# Nanobody replacements against a bacterial protein-tyrosine-phosphatase

Target, a bacterial protein-tyrosine-phosphatase: MTQAILMVCLGNICRSPLAEGIMRHLITERGLEEQFTVDSCGTGSWHAGEAPHSGSRRVATQNGISLEGQRSRQLTRQDIVDFDWLVAMDTSNRNGIRHVDEQGLKHERTVLLLDYAGENSPRDVPDPYYEGGFEGVYKLIYRGCEGLLEHILAQS

Starting nanobody, numbered sequentially along its chain: QVQLVESGGGLVQAGGSLRLSCAASGFTSRIEKDHWYRQAPGKEREWVAAINVRVGSTHYADSVKGRFTISRDNAKNTVYLQMNSLKPEDTAVYYCNVGAYLGAGLAEEYWGQGTQVTVSS

This is the structural model for those sequences.
């Protein structure tokens, strides 16, 4: 049985593409690629169809992760049905997911990524779109993805 | 070697239908996502639709919702775009785009050559 994980940020060009790439990498390292699939989207639609931000592509490549083939898209109501885990990069993204999930179908499976990044983690992944800081954002997302994957595996 | 071959374009009257195909061959890696894009003369390339291969979820640009349907035949590695209720503003070269995961953090993106769709009034 394949579990589907959806990474969600605002524009789907900076943070959630990194989270998608990192999580896919971690799954593959563990030989679990037949058990999981990963996608990403944004709560907004302004960047629909765009490739990941050059800063995110650069920091991912520096860490051996390719974001090729990812294209921005907006979160839909159907995503609530189709994905087992909805993973928000920040509290605003989580609120956006819950707004789309009017019936609460995935309330228990709509999570903040950094809740899984350890006790001293900030709550929100900062948005590097305007101020940069892509390396720090990468590290936070990586820690969150590691912890989240461990959490998901422990529940089976 | 990897190849993407689009077909099914042509000239059609407004209100008509066309079905585009994109056949993928030579892939030894897992295709994760298929997209359709289009580009009208003098305009930027525009995203049209996407399908997640394993989940089967589909997504559409607002301009085509309710008129276009993306689908996939996984056995043939072929993605389709059914275009109904065509309008002159749908006139463009349509491109398929494939994201493939190679493993170990590596991914690649491929583009087809494009197929012309012309909608006359």
């Amino acid at each position: 049985m394949t579990q589907a994980i959806l990474m969600v940020c605002l524009g789907n060009i900076c943070r959630s593409p990194l989270a998608e790439g990192i999580m896919r990498h971690l799954i593959t390292e563990r030989g679990l690629e037949e058990q999981f699939t990963v996608d990403s989207c944004g709560t907004g639609s302004w960047h629909a169809g765009e490739a990941p931000h050059s800063g995110s592509r650069r920091v991912a490549t520096q860490n051996g992760i390719s974001l090729e083939g990812q294209r921005s898209r907006q979160l839909t109501r159907q995503d609530i049905v189709d994905f087992d885990w909805l993973v928000a990069m920040d509290t605003s993204n989580r609120n956006g997911i819950r707004h789309v999930d009017e019936q609460g179908l995935k309330h228990e499976r709509t999570v903040l990524l950094l809740d899984y990044a350890g006790e001293n983690s900030p709550r929100d992944v900062p948005d590097p779109y305007y101020e940069g800081g892509f390396e720090g954002v990468y590290k936070l997302i990586y820690r969150g993805c590691e912890g989240l994957l461990e959490h998901i595996l422990a529940q089976s | 070697q990897v190849q993407l071959v689009e077909s099914g374009g042509g000239l059609v009257q407004a209100g008509g239908s066309l079905r585009l195909s994109c056949a993928a061959s030579g892939f030894t890696s897992r295709i994760e996502k298929d997209h359709w894009y289009r580009q009208a003369p003098g305009k930027e390339r525009e995203w049209v639709a996407a399908i997640n291969v394993r989940v089967g979820s589909t997504h559409y640009a607002d301009s085509v919702k309710g008129r276009f349907t993306i689908s996939r035949d996984n056995a043939k590695n072929t993605v389709y775009l059914q275009m109904n209720s065509l309008k002159p503003e749908d006139t463009a070269v349509y491109y398929c785009n494939v994201g493939a995961y190679l493993g170990a953090g590596l991914a690649e993106e491929y583009w087809g050559q494009g197929t012309q769709v012309t909608v006359s009034s």

All structures and binding changes here are computed predictions, with nothing measured in the lab.

## 1. Glu108Tyr

Problem: The binder's CDR3 Glu108 grazes target Glu68 and Gly69. Does Glu108Tyr enhance binding?

Solution: No, predicted binding drops sharply and no reliable pose emerges. Such slight contacts do not explain the loss.

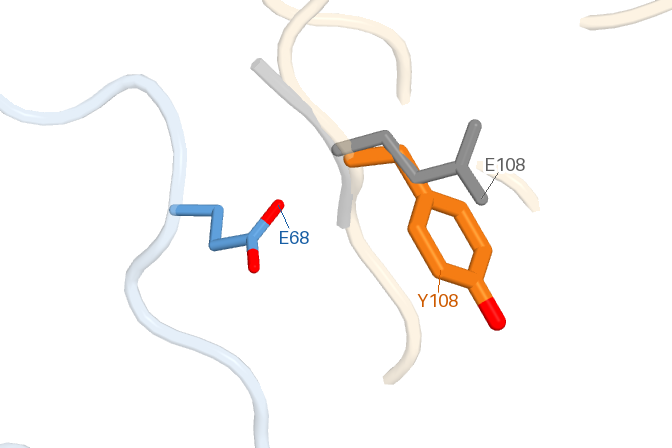
Glu108Tyr beside target Glu68, with the old side chain gray, the new orange and target residues blue. Here and below, any dashes link polar atoms that lie close in one sampled model; the description keeps to bonds found in a majority of the models.

## 2. Asn97Gln+Tyr101Trp+Leu106Gln

Problem: In CDR3, Tyr101 lies against target Arg24 and hydrogen-bonds to Thr28, while Asn97 and Leu106 brush target Arg71 and Ser66, respectively. How does this mutant fare?

Solution: It fares better in prediction and becomes the incumbent. Trp101 keeps those contacts and adds target Ile27 and Glu33, Gln106 hydrogen-bonds to target Gly64's backbone, and Gln97 grazes target Gly69. The broader ring and new bond may both help.

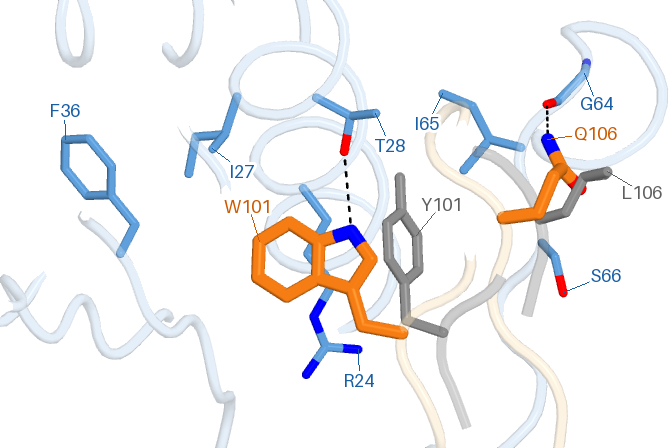
Tyr101Trp and Leu106Gln with target Arg24, Ile27, Thr28 and Gly64.

## 3. Ser57His

Problem: CDR2's Ser57 rests against target Asp82. How would binding shift with histidine here?

Solution: It is predicted to weaken, and the pose becomes uncertain. The ring may be too bulky for this spot.

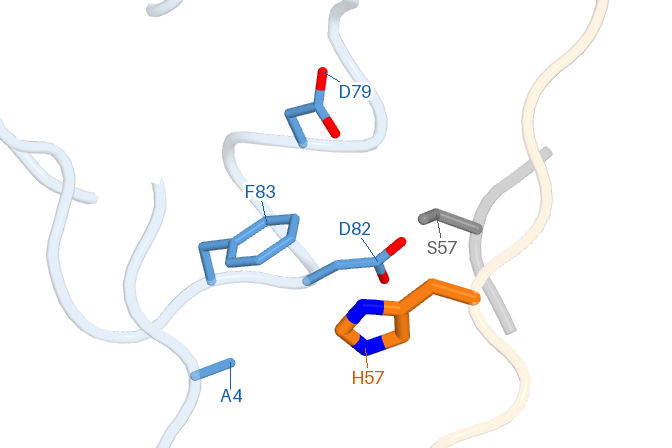
Ser57His near target Asp79, Asp82 and Phe83.

## 4. Val55Ser+Glu109Asp

Problem: Binder Val55 contacts target Asp82 and Phe83. Binder Glu109 forms a salt bridge with target Arg71 and bonds to Gly69's backbone, close to the like-charged Glu68. Does this mutant enhance binding?

Solution: No, modelled binding falls steeply, without a dependable pose. Lost hydrophobic contact or the shorter acid could be responsible.

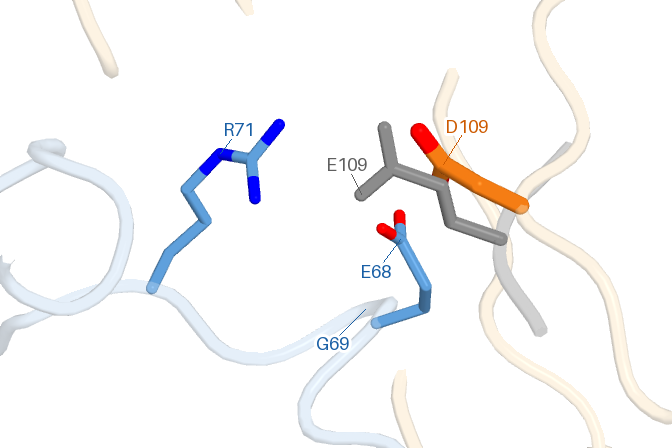
Glu109Asp, laid onto the incumbent's pose, with target Glu68, Gly69 and Arg71.

## 5. Glu32Phe+Gly105Ala

Problem: Binder Glu32 pairs with target Arg24 and hydrogen-bonds to Thr37. Binder Gly105 skims target His25, Thr28 and Ser66. How does this mutant compare with the incumbent?

Solution: About equally in prediction, so the incumbent stays. Phe32 meets target Arg24 and Gly69, while Ala105 meets target His25 and Ile65 and bonds to Ser66's backbone. New packing may offset lost polar bonds.

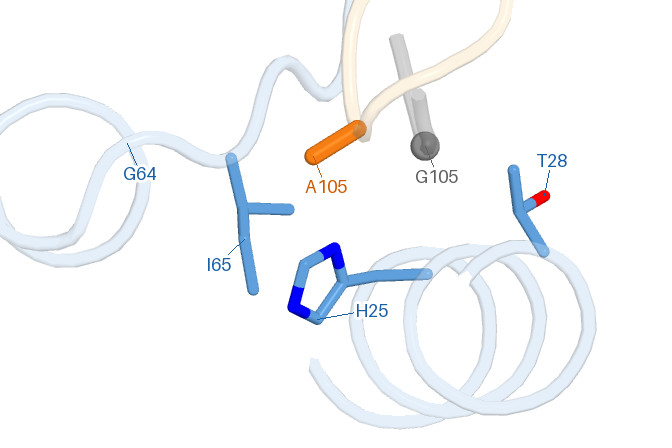
Gly105Ala with target His25, Thr28, Gly64 and Ile65.

## 6. Glu108Phe

Problem: Binder Glu108 only brushes target Glu68. How would phenylalanine shift binding?

Solution: Predicted binding hardly moves, and the incumbent stays. Phe108 finds no lasting partner, suggesting that the ring adds little to the interface.

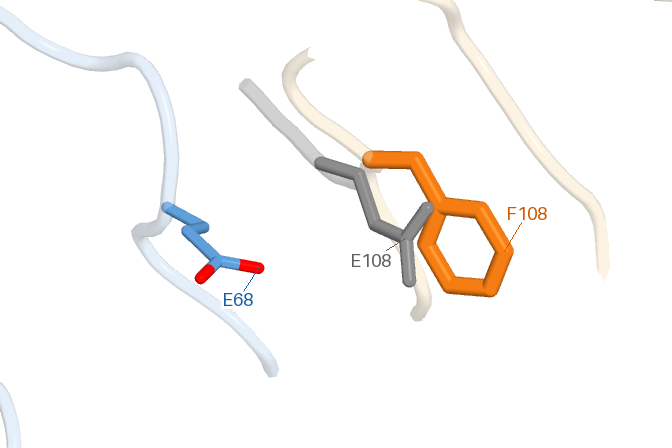
Glu108Phe near target Glu68.

## 7. Lys33Asn

Problem: CDR1's Lys33 forms salt bridges with target Glu20 and Asp39, near the positive Arg24. Does Lys33Asn enhance binding?

Solution: Yes, predicted binding improves, giving a new incumbent. Asn33 merely grazes target Asp39, while binder Gln97 gains a bond to target Gly69's backbone. Relief from repulsion by Arg24 may outweigh the lost bridges.

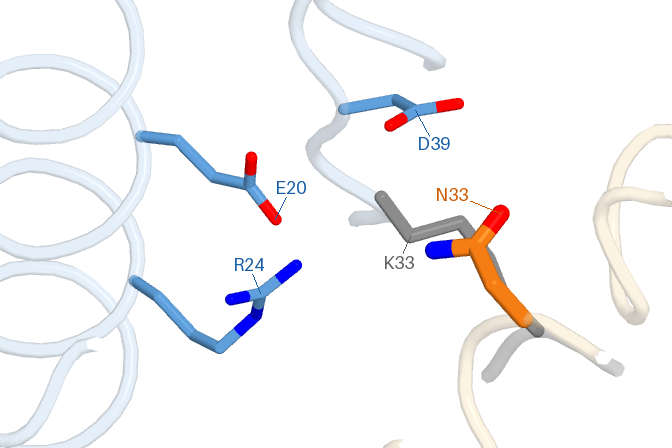
Lys33Asn with target Glu20, Arg24 and Asp39.

## 8. Gly105Val+Glu109Gln

Problem: Binder Gly105 bonds backbone to backbone with target Ser66, and binder Glu109 pairs with target Arg71. How does this mutant fare?

Solution: Far worse in prediction, with no settled pose. Neutral glutamine cannot form the salt bridge, and branched valine may crowd the loop.

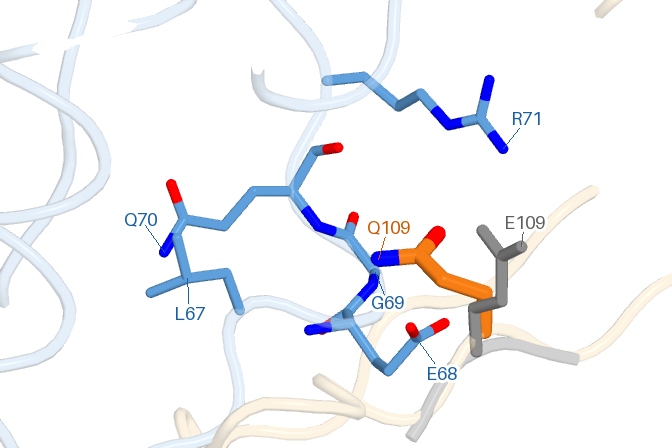
Glu109Gln, laid onto the incumbent's pose, with target Glu68, Gly69 and Arg71.

## 9. Gly105Ala+Glu109Gln

Problem: The same contacts with target Ser66 and Arg71 are at stake. How would binding shift with alanine at 105 beside Gln109?

Solution: It is expected to weaken greatly, again without a reliable pose. Because mutant 5 tolerates Ala105, suspicion falls on losing Glu109's charge, though that replacement is not isolated.

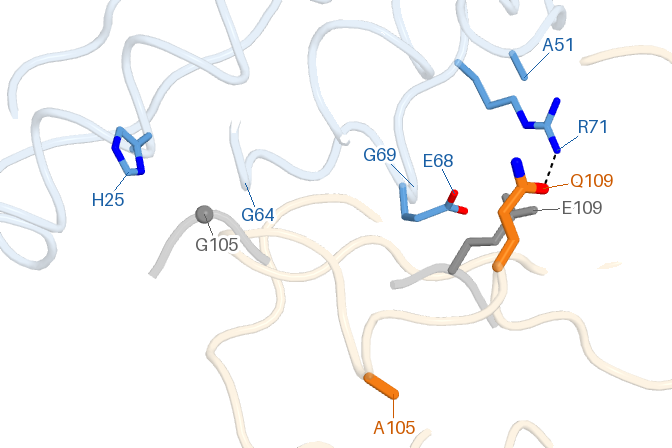
Gly105Ala and Glu109Gln with target His25, Gly64, Glu68 and Arg71.

## 10. Arg30Gly+Ala107Ser+Glu108Tyr

Problem: Binder Arg30 bonds to the backbone of target Glu33 and Phe36. Binder Ala107 bonds through its backbone to target Ser66, and binder Glu108 skims target Glu68 and Gly69. Does this mutant enhance binding?

Solution: No, computed binding is far weaker. Gly30 loses its partners, Ser107 keeps the backbone bond, and Tyr108 stays peripheral. No single replacement can be blamed.

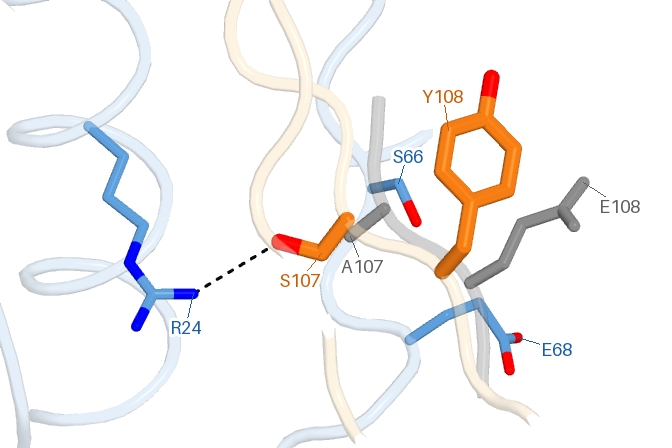
Ala107Ser and Glu108Tyr with target Arg24, Ser66 and Glu68.

## 11. Gln106Tyr+Ala107Gly

Problem: Binder Gln106 bonds to target Gly64's backbone, and binder Ala107 sits against and bonds to target Ser66. How does this mutant fare?

Solution: Much worse in prediction, with no trustworthy pose. Losing the amide, or loosening the loop with glycine, may unsettle this stretch.

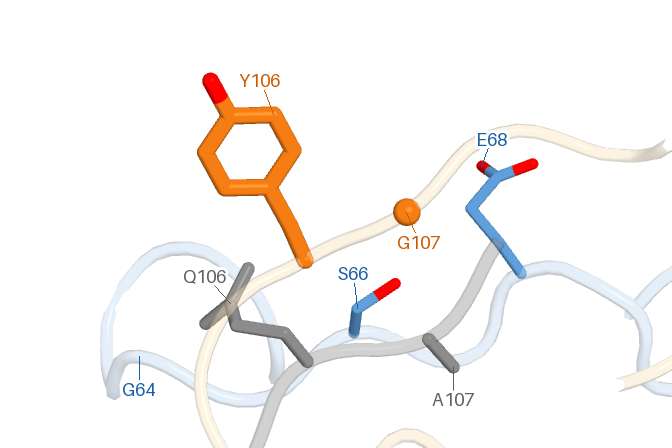
Gln106Tyr and Ala107Gly, laid onto the incumbent's pose, with target Gly64, Ser66 and Glu68.

## 12. Glu108Tyr

Problem: Binder Glu108 still grazes target Glu68 and Gly69. How would tyrosine alone shift the present incumbent's binding?

Solution: It is predicted to weaken. Tyr108 makes the same faint contacts, leaving the loss unexplained.

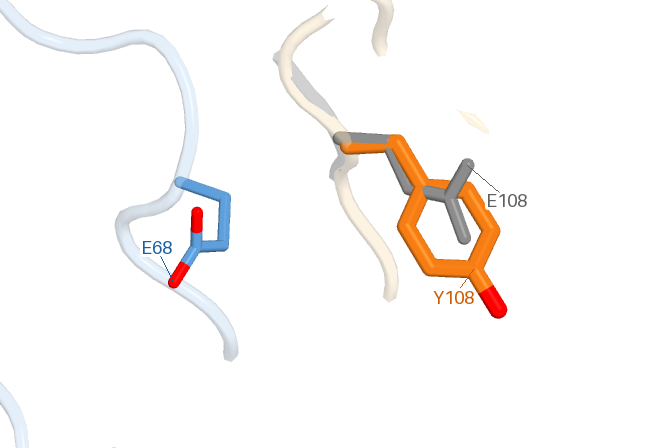
Glu108Tyr beside target Glu68.

## 13. Gly103Ser+Gly105Leu+Ala107Thr

Problem: Binder Gly103 brushes target Thr28, while binder Gly105 and Ala107 bond to target Ser66. Does enlarging all three enhance binding?

Solution: No, modelled binding falls sharply and the pose is unresolved. This closely fitted loop may lack room for the combined bulk.

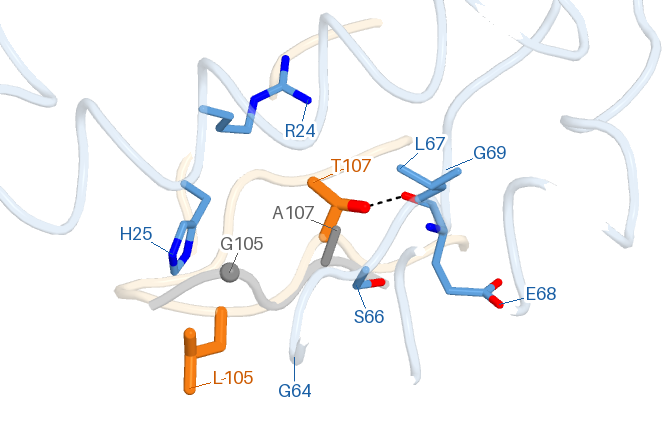
Gly105Leu and Ala107Thr with target Arg24, His25, Ser66 and Glu68.

## 14. Arg30Gly+Ala100Val+Ala107Ser

Problem: Binder Arg30 bonds to the backbone of target Glu33 and Phe36, binder Ala100 has no steady partner, and binder Ala107 bonds to target Ser66. How does this mutant fare?

Solution: Better in prediction, and it becomes the incumbent. Ser107 adds hydrogen bonds to target Ser66 and Glu68's backbone, and binder Arg54 takes over Arg30's bonds. Neither Gly30 nor Val100 holds a target contact. Mutant 10 shares two of these replacements, so the benefit seems to depend on Val100, on avoiding Tyr108 here, or on both.

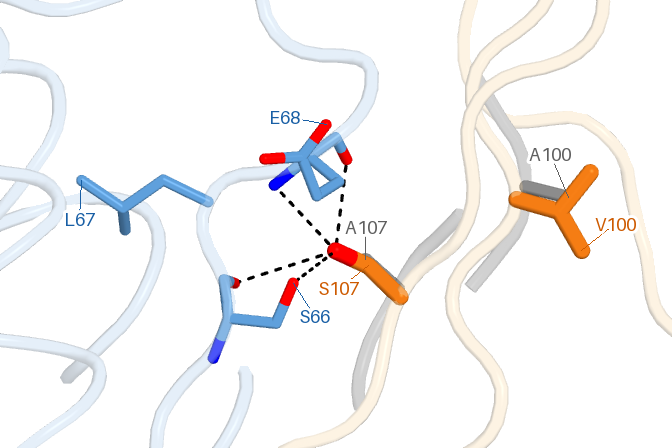
Ala100Val and Ala107Ser with target Ser66, Leu67 and Glu68.

## 15. Ser107Arg

Problem: Binder Ser107 hydrogen-bonds to target Ser66 and Glu68. How would arginine shift binding?

Solution: It is predicted to weaken greatly. Arg107 lies along target Ser66 to Glu68 and still bonds to Glu68's backbone, but loses the Ser66 bonds and approaches target Arg24. Those losses and charge repulsion probably both cost it.

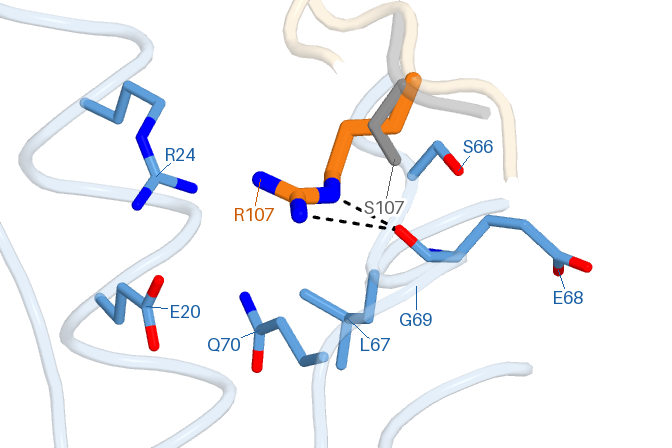
Ser107Arg with target Arg24, Ser66, Leu67 and Glu68.

## 16. Val55Ile+Ser107Leu+Glu109Asp

Problem: Binder Val55 touches target Asp82 and Phe83, binder Ser107 bonds to target Ser66 and Glu68, and binder Glu109 pairs with target Arg71. Does this mutant enhance binding?

Solution: No, predicted binding is much weaker. Ile55 adds target Ala4 and Thr37, and Asp109 keeps the salt bridge. Leu107 trades its hydrogen bonds for contact with target Arg24 and Gly69, a plausible cause, while binder His35, Tyr37 and Trp47 also lose contacts.

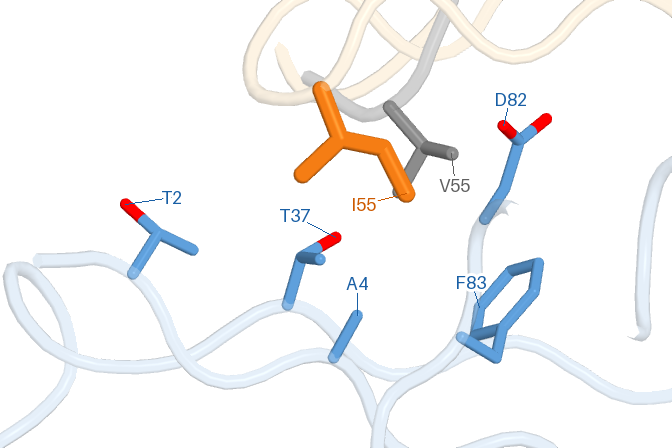
Val55Ile with target Ala4, Thr37, Asp82 and Phe83.

## 17. Asp34Met+Glu108Tyr

Problem: Binder Asp34 has no steady partner, and binder Glu108 skims target Glu68 and Gly69. How does this mutant fare?

Solution: It is predicted to fare better and becomes the incumbent. Neither replacement adds a contact, but binder Glu32 trades target Arg24 for Thr37, and binder Asn33 bonds to target Asp39. Met34 may reshape CDR1, although the background has also changed since Tyr108's earlier losses.

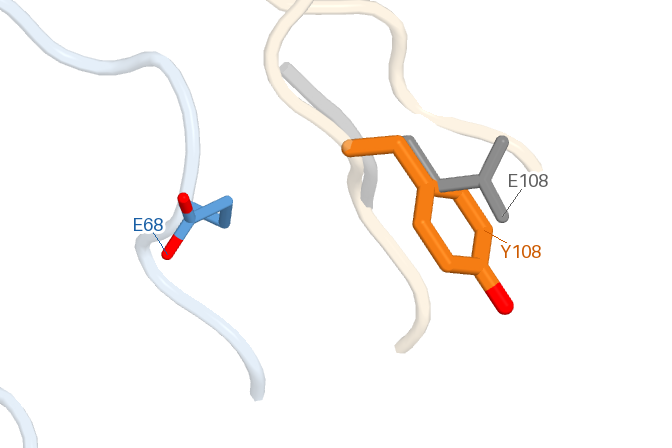
Glu108Tyr near target Glu68.

## 18. Arg54Thr+Thr58Lys+Gly105Gln

Problem: Binder Arg54 rests on target Thr37, binder Thr58 grazes target Thr76, and binder Gly105 bonds to target Ser66's backbone. How would this mutant shift binding?

Solution: It is expected to weaken greatly. Thr54 and Lys58 keep those contacts, but Gln105 meets target Gly64. The Ser66 backbone bond passes to binder Ala104, and Ser107 loses some of its bonds, suggesting a displaced loop.

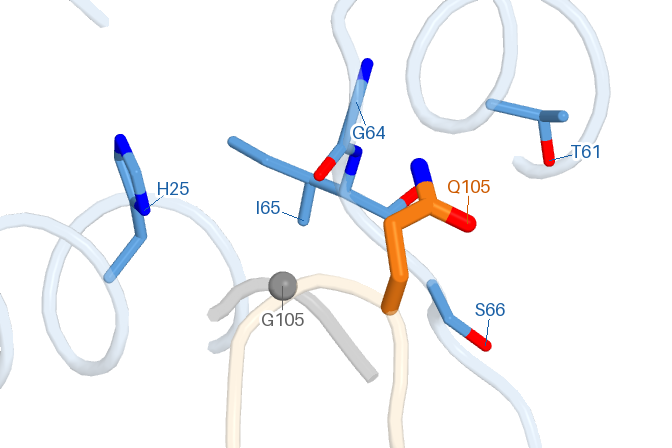
Gly105Gln with target His25, Gly64, Ile65 and Ser66.

## What this target wants

The best design is mutant 17, which also carries the replacements of mutants 2, 7 and 14. Its modelled interface is confident, and its predicted binding far exceeds the starting nanobody's.

Final sequence: QVQLVESGGGLVQAGGSLRLSCAASGFTSGIENMHWYRQAPGKEREWVAAINVRVGSTHYADSVKGRFTISRDNAKNTVYLQMNSLKPEDTAVYYCQVGVWLGAGQSYEYWGQGTQVTVSS

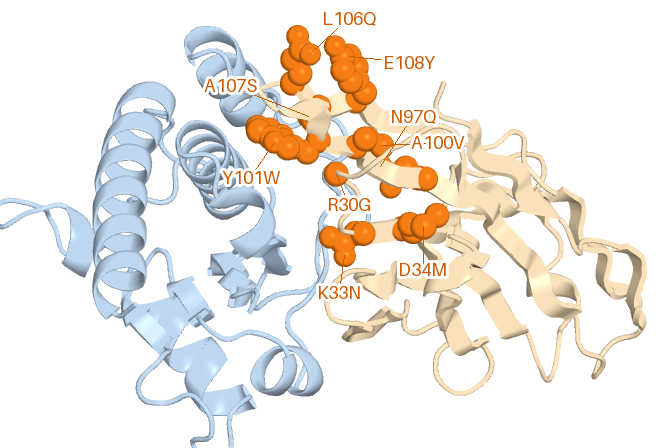
The final complex, with the target pale blue, the binder pale orange and changed side chains as orange spheres.

The predictions favor a CDR3 fitted closely to the target loop from Gly64 to Arg71. That means a small residue at binder 105, serine at 107 for hydrogen bonds, Gln97 bonding to target Gly69, and Glu109 pairing with target Arg71. A broad aromatic at binder 101 covers the target helix at Arg24, His25 and Thr28.

Elsewhere they favor neutral, polar Asn33 and Asn52 facing target Asp39, hydrophobic Val55 against target Phe83, and a small residue at binder 57. Binder His35, Tyr37, Trp47 and His59, never varied, contact target Ala48, Gly49, Arg71 and Arg73.

They disfavor positive side chains near target Arg24, bulk at binder 57, 105 or 107, and replacing Glu109, though the evidence at 105 and 109 comes only from combined replacements. Tyr108 appears acceptable only in the right company.